Engineer: The target is RNA polymerase sigma factor SigX: MSQFGIEDFPEVLRQAQRGDEVAFRVLYRTYHPNLLRFLRSRLAVDAEDVASEVWVSVSKGLQKFTGDEVAFRAWIFATARRRTIDLYRRRAVRPQITVEMDVEDLSDTPASEQLEIDEAVAALVAGLTDEQAEIVLLRVLGGLSAKEVGTLVGKSEASVRVIQHRSLAKIAENLKDKA

The starting minibinder is: MSEKIREKVRAVIEALEANDEKASEKALQDLYEEIKAEGADEEEELPQIVKIAKYMSFKARQIFKRSLELYLD

In silico complex, binder last:
Amino acid sequence: MSQFGIEDFPEVLRQAQRGDEVAFRVLYRTYHPNLLRFLRSRLAVDAEDVASEVWVSVSKGLQKFTGDEVAFRAWIFATARRRTIDLYRRRAVRPQITVEMDVEDLSDTPASEQLEIDEAVAALVAGLTDEQAEIVLLRVLGGLSAKEVGTLVGKSEASVRVIQHRSLAKIAENLKDKA
Amino acid sequence: MSEKIREKVRAVIEALEANDEKASEKALQDLYEEIKAEGADEEEELPQIVKIAKYMSFKARQIFKRSLELYLD
């Protein structure tokens, strides 16, 4: 199996499921950058906290996980979506002002490159509705099929494709005007 | 999807993995030209992704790697 982020995903998964910390760190380094990019585009100040909650949840459920690399990626983003929704519900009751210190993630990506990519993600979804942005980011950052995105957001594959088509057309038009 | 398009999608992914800016620009342009040559509907997903990626900076093109991989199976 050819995996561009993990050379042998089934073996790495199996090792991580047996409690191998090195194998778990390989999973983390492979998926965390795009997870954090997704969360930063959705959340102003809570992206790192939600990402940590995702990894705690994944580690607790890892032994029971079955599926291929794409299914694992879908699981990560579904968990992120669920945690984001839960966060929004809790904050709708009583928002808090919090002092937050910026910390670098454990990624091998240089800080200047990470900022450039975060700005590109923000520019990509600028002007999109919340629904459009979520679908686009799950497709682009998550690499999930329209069917998988539909399962996550509660829409048919056809509906996801229509929404994505409109969103990508708007994105292309916006980027053309900027150039 | 034609084998020529698939081959050129693979070339884009390889250039991104190699962190090779010139290769990625050439591969994207080659893919764009092949899509046009085969008369693909410009409103399909892959042509739209390619157009967007061509307008983005080299480092930002990395965000499309996972979506492009779907076209290789």
């Amino acid at each position: 199996m050819s995996q561009f982020g993990i050379e042998d995903f089934p073996e790495v998964l199996r090792q991580a499921q047996r409690g191998d910390e090195v194998a778990f760190r390989v999973l983390y380094r492979t998926y965390h950058p795009n997870l954090l990019r997704f969360l930063r585009s959705r959340l102003a100040v809570d992206a790192e906290d939600v990402a940590s909650e995702v990894w705690v949840s994944v580690s607790k459920g890892l032994q029971k996980f079955t599926g291929d690399e794409v299914a694992f990626r879908a699981w990560i983003f579904a968990t992120a979506r669920r945690r984001t929704i839960d966060l929004y519900r809790r904050r709708a009751v009583r928002p808090q002002i919090t002092v937050e210190m910026d910390v670098e993630d454990l990624s091998d990506t240089p800080a200047s490159e990470q900022l450039e990519i975060d700005e590109a993600v923000a520019a990509l979804v600028a002007g999109l509705t919340d629904e459009q942005a979520e679908i686009v980011l799950l497709r682009v950052l998550g690499g999930l099929s329209a069917k998988e995105v539909g399962t996550l957001v509660g829409k048919s594959e056809a509906s996801v494709r229509v929404i994505q088509h409109r969103s990508l057309a708007k994105i292309a038009e916006n980027l053309k005007d900027k150039a | 999807m034609s084998e020529k398009i698939r081959e050129k999608v693979r070339a884009v992914i390889e250039a991104l993995e190699a962190n090779d800016e010139k290769a990625s620009e050439k591969a994207l342009q080659d893919l764009y030209e092949e899509i046009k040559a085969e008369g693909a509907d410009e409103e399909e997903e892959l042509p739209q992704i390619v157009k967007i990626a061509k307008y983005m900076s080299f480092k930002a093109r990395q965000i499309f790697k996972r979506s492009l991989e779907l076209y290789l199976d």

Analyst: All structures and outcomes here are computed predictions, not measurements, and real binding may differ.

Engineer: What comes of changing the binder's Q to S at position 48 and E to R at position 69?

Analyst: The pair is predicted to weaken binding, so the start remains the reference. In helix 3, S48 still touches target L168 but loses glutamine's hydrogen bond to the target's H165 backbone. In helix 4, R69 adds one to the backbone of target F4. Neither substitution's effect is isolated.

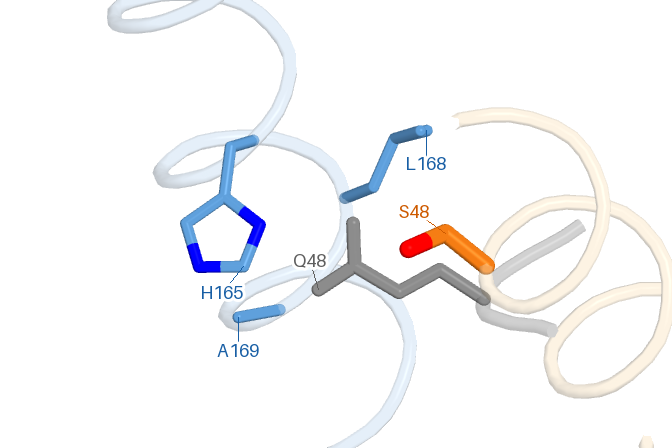
Q to S at position 48, with the old side chain gray, the new one orange, and target H165, L168 and A169 blue. Here and below, any dashes link polar atoms that lie close in one sampled model; the text counts only contacts that most of the models share.

Engineer: And I to W at position 52, with M to F at position 56?

Analyst: That ranks far lower. I52, in helix 3, sits among target L168, I171, A172 and L175, while loop residue M56 meets target A120. The variant cannot be placed reliably, so crowding by the larger rings is only a guess.

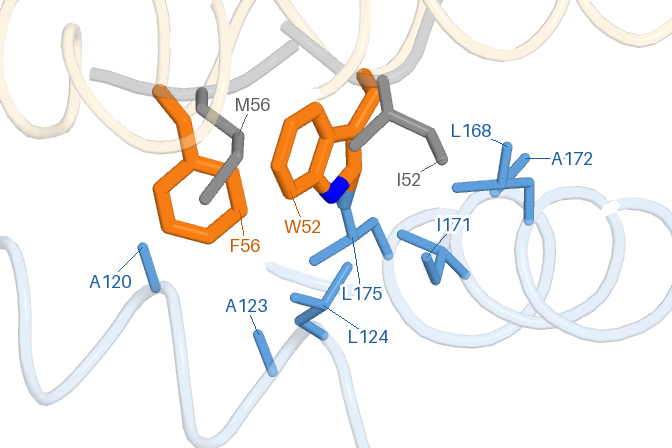
I to W at position 52 and M to F at position 56, near target A120, L168 and L175.

Engineer: What about K to Q at position 65?

Analyst: It is predicted to bind worse. K65, in helix 4, only grazes target F4, and glutamine makes no lasting contact. Binder E45 also loses its salt bridge to target R139, so the cost may be indirect.

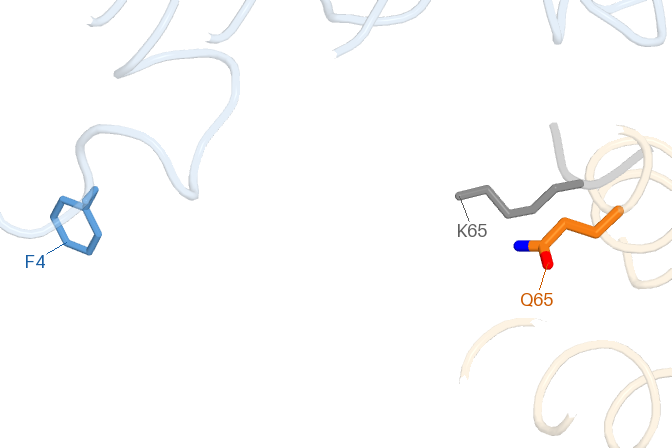
K to Q at position 65, beside target F4.

Engineer: How does M to F at position 56 fare alone?

Analyst: It is predicted to improve binding greatly and becomes the reference. F56 keeps the contact with target A120 and also reaches L124 and L175, probably filling a hydrophobic patch more fully than methionine. That points to W52 as the problem in the earlier pair.

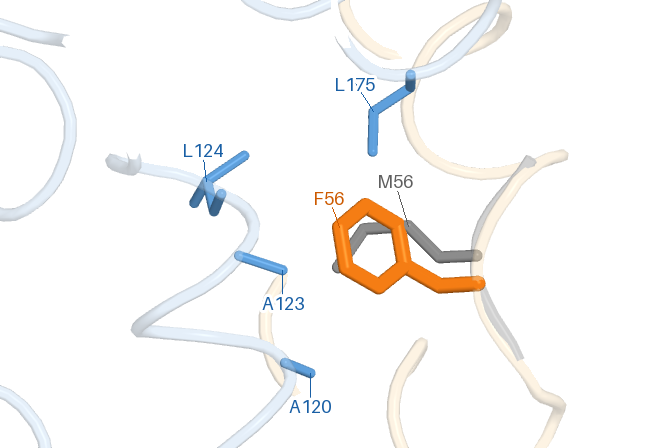
M to F at position 56, with target A120, L124 and L175.

Engineer: Next is E to D at position 43, with K to R at position 59.

Analyst: The ranking is essentially unchanged, and the reference stays. Loop residue D43 keeps the backbone hydrogen bond with target H165 but loses the side-chain one. R59, in helix 4, adds a salt bridge to target E113. The effects may cancel, or both may be small.

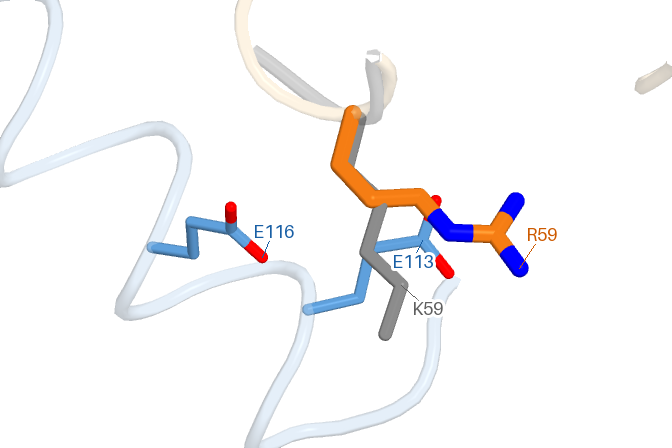
K to R at position 59, near target E113 and E116.

Engineer: What about Q to R at position 48 and I to M at position 52?

Analyst: Together they are computed to be strongly unfavorable. R48 extends to target A169, but M52 loses target A172, and binder E43 loosens its contact with target H165. Branched isoleucine may fit this surface better, though arginine could equally be responsible.

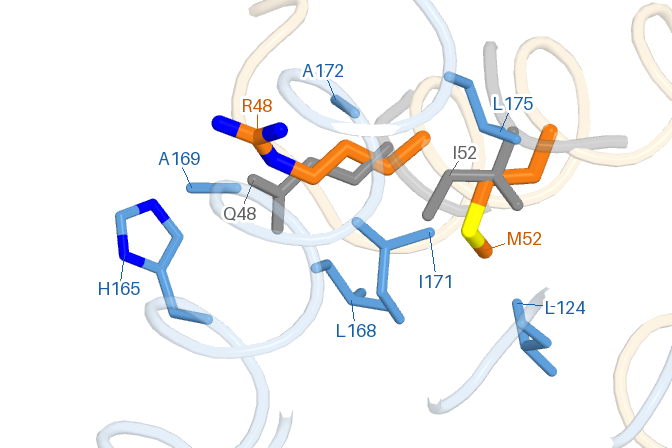
Q to R at position 48 and I to M at position 52, with target L168, A169, I171 and A172.

Engineer: And E to L at position 17, in helix 1?

Analyst: Predicted binding is about the same, so it is not kept. Glutamate touches target Q3, and leucine adds neighboring F4. Extra hydrophobic contact at this end of the target apparently offers little.

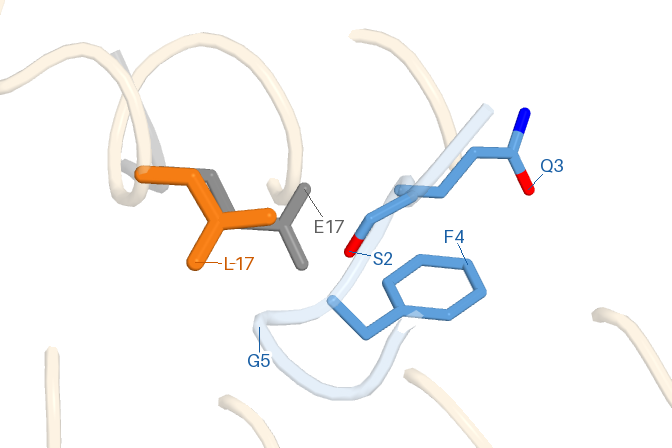
E to L at position 17, beside target Q3 and F4.

Engineer: What does F to S at position 56 do?

Analyst: It is predicted to impair binding severely. Serine loses target A120 and L124 and scarcely reaches L175, while binder S57 loses its hydrogen bond to target E116. The position seems to need hydrophobic bulk.

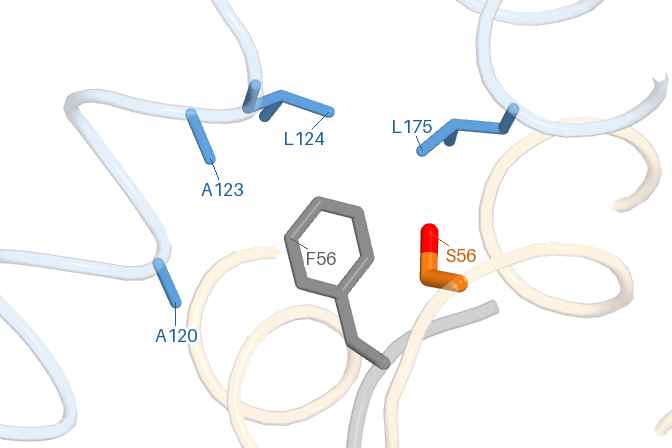
F to S at position 56, with target A120, L124 and L175.

Engineer: And L to E at position 70, in helix 4?

Analyst: The design ranks much lower. Leucine rests against the target loop at G143 and L144, whereas glutamate forms a salt bridge with target R139. The new charge pair probably cannot repay the lost packing and the cost of shedding water.

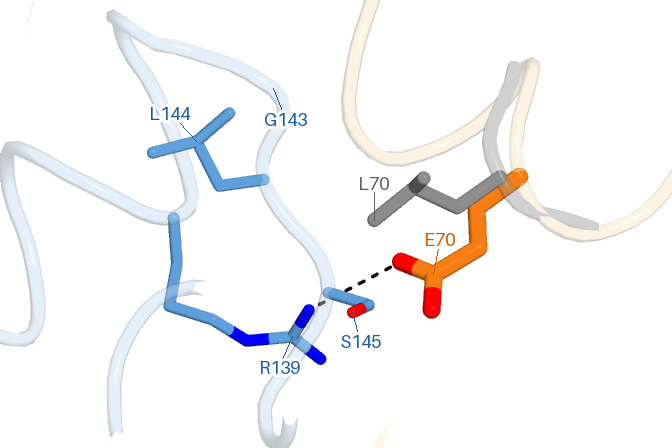
L to E at position 70, near target R139, G143 and L144.

Engineer: This round has Y to W at position 55 and R to L at position 66.

Analyst: It is predicted to bind far worse. Y55, in helix 3, lies against target L175, K176 and A179. R66, in helix 4, pairs with target E69 but sits near the target's positive R73. The variant has no dependable pose, leaving the cause unresolved.

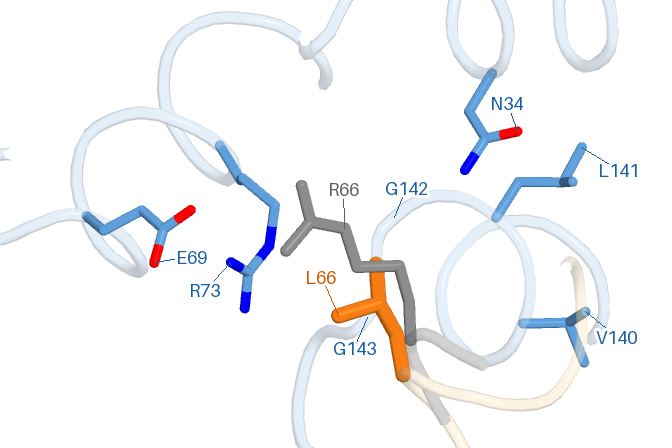
R to L at position 66, with target N34, E69 and R73.

Engineer: What about M to P at position 1 and R to F at position 66?

Analyst: These are predicted to strengthen binding, and both enter the reference. F66 gives up the salt bridge but removes the like-charge pairing and nestles against target T30, Y31, N34, R73 and G142. Position 1 makes no stable contact either way, so the ring is the likelier contributor, although it is not tested alone.

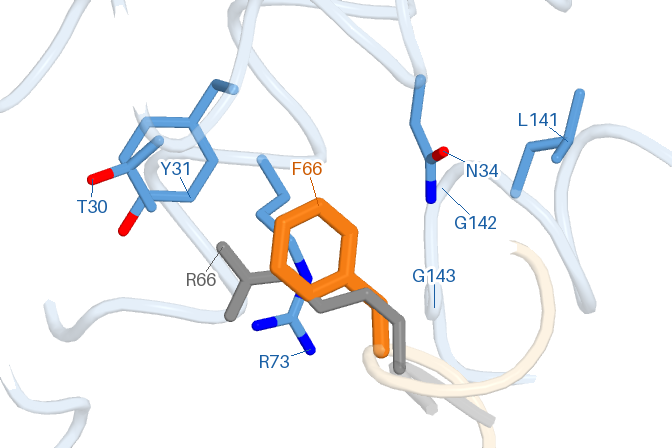
R to F at position 66, among target T30, Y31, N34, R73 and G142.

Engineer: Next, E to D at position 45 with Y to K at position 55?

Analyst: The combination is computed to be highly unfavorable. E45, in helix 3, forms a salt bridge with target R139 and a hydrogen bond with target Q164, and D45 makes neither here. K55 loses tyrosine's contacts with target L175 and K176. Either loss could matter.

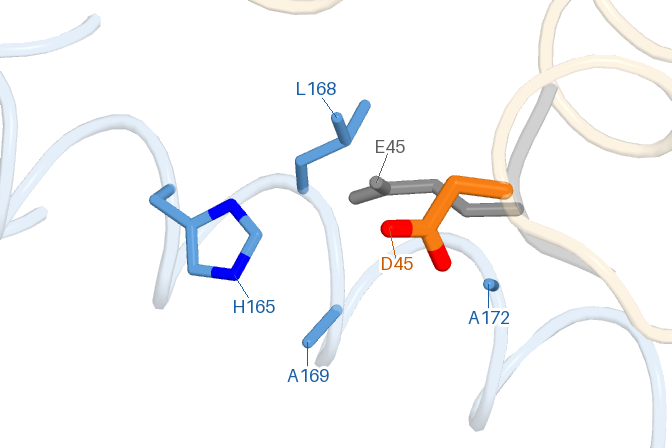
E to D at position 45, with the old binder overlaid on the new pose, near target H165, L168, A169 and A172.

Engineer: And E to D at position 45 by itself?

Analyst: It ranks lower. Aspartate preserves the polar links to target R139 and Q164 but no longer packs against Q164. Glutamate's extra methylene presumably gives a more comfortable reach.

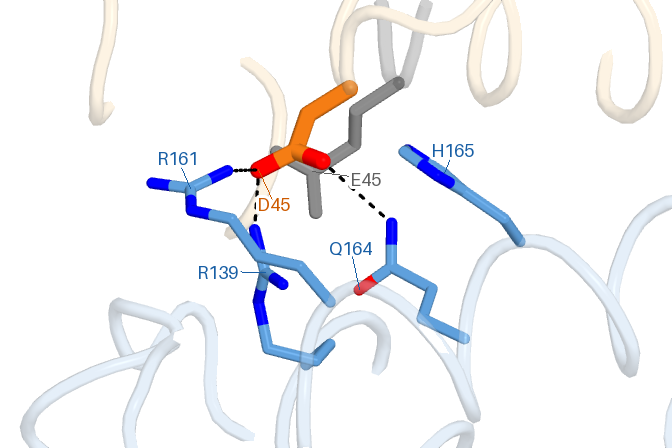
E to D at position 45, with target R139 and Q164.

Engineer: Then Y to K at position 55 by itself?

Analyst: That is predicted to weaken binding sharply. The binder adopts a different pose, in which lysine merely brushes target E116. In this background, the aromatic ring against target L175 and K176 may help seat the helix.

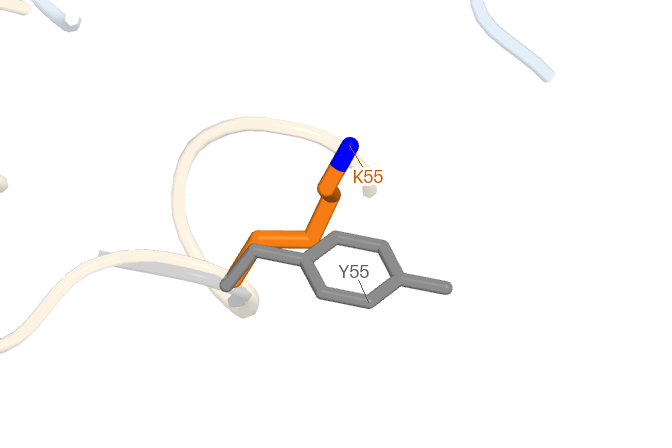
Y to K at position 55, with the old binder overlaid on the new pose.

Engineer: What happens with Q to Y at position 48?

Analyst: It ranks far lower. Glutamine hydrogen-bonds to both the backbone and side chain of target H165 and touches target L168. Tyrosine lacks that amide, but without a reliable pose the contacts cannot explain the drop.

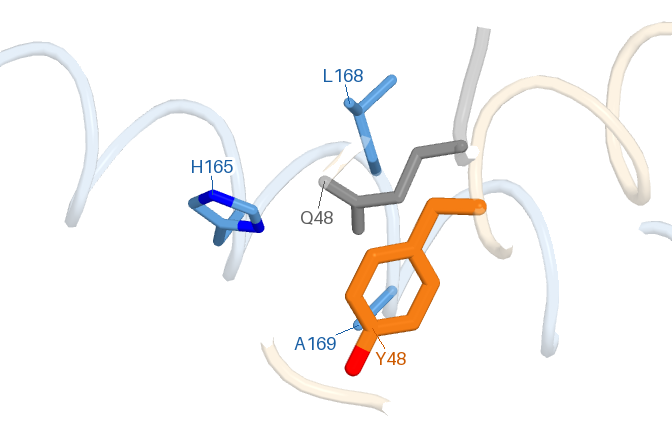
Q to Y at position 48, near target H165, L168 and A169.

Engineer: And Q to Y at position 48 with K to Q at position 65?

Analyst: The pair is predicted to bind worse than the reference. Y48 lies against target H165, L168 and A169 without glutamine's hydrogen bonds, and binder E45 loses its bridge to target R139. Position 65 has no steady contact before or after, so the milder penalty is unexplained.

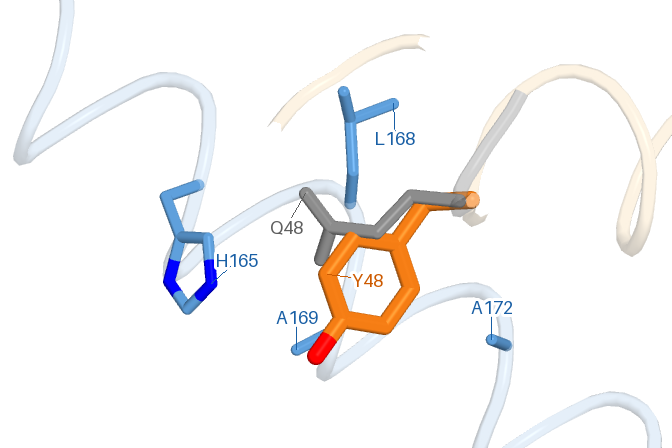
Q to Y at position 48, with target H165, L168, A169 and A172.

Engineer: What about E to D at position 45 with Q to Y at position 48?

Analyst: This is predicted to impair binding greatly. D45 loses target R139 and Q164, while Y48 leaves target H165 and lies along L168, A169 and A172. Binder E43 also loses contacts with H165, suggesting that the polar network comes apart.

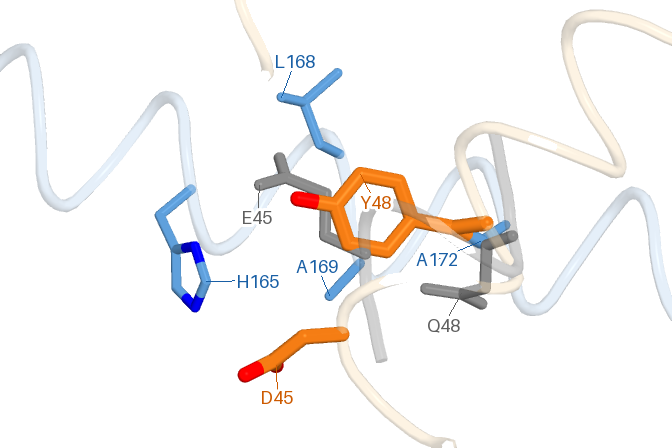
E to D at position 45 and Q to Y at position 48, with the old binder overlaid on the new pose, near target H165, L168 and A172.

Engineer: And Q to Y at position 48 with Y to K at position 55?

Analyst: It ranks about level with the reference, which stays. Y48 trades the hydrogen bonds for packing across target H165, L168 and A169, and K55 retains contact with target L175. Each substitution alone is computed to be very unfavorable, and the contacts do not clearly explain the recovery. Single effects need not add up.

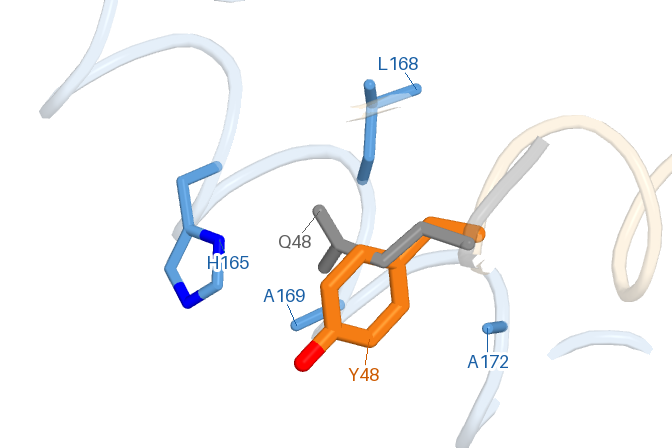
Q to Y at position 48, beside target H165, L168, A169 and A172.

Engineer: Which design is best overall?

Analyst: The one with M to P at position 1, M to F at position 56 and R to F at position 66. It has a confidently modelled interface and is predicted to bind far better than the start: PSEKIREKVRAVIEALEANDEKASEKALQDLYEEIKAEGADEEEELPQIVKIAKYFSFKARQIFKFSLELYLD

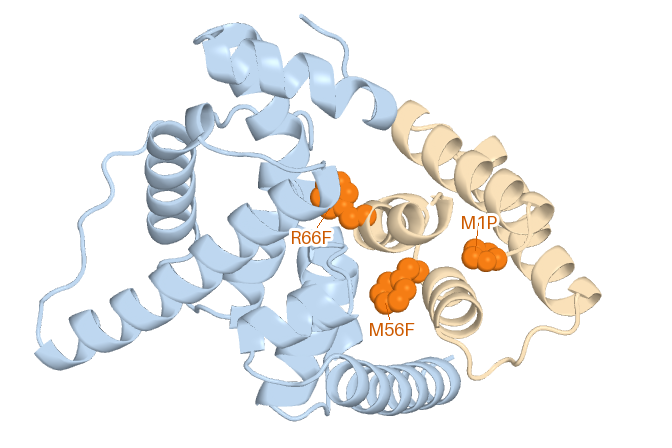
The final complex, with the target pale blue, the binder pale orange and the changed side chains as orange spheres.

Engineer: So what does this target want from a binder?

Analyst: The predictions most clearly favor phenylalanine at binder position 56, against target A120, L124 and L175. They also favor leucine at 70 by the target's G143 loop and, probably, phenylalanine at 66 near target Y31 and R73. Binder I52 and Y55 cover the target helix from L168 to K176.

On the polar side, they favor glutamate at 45 for target R139 and Q164, and glutamine at 48, which joins binder E43 at target H165. They argue against a small polar residue at 56, a negative charge at 70, a shorter acid at 45 and probably tryptophan at 52. Tyrosine at 48 and lysine at 55 are tolerated only together, and an added salt bridge is no guarantee of a predicted gain.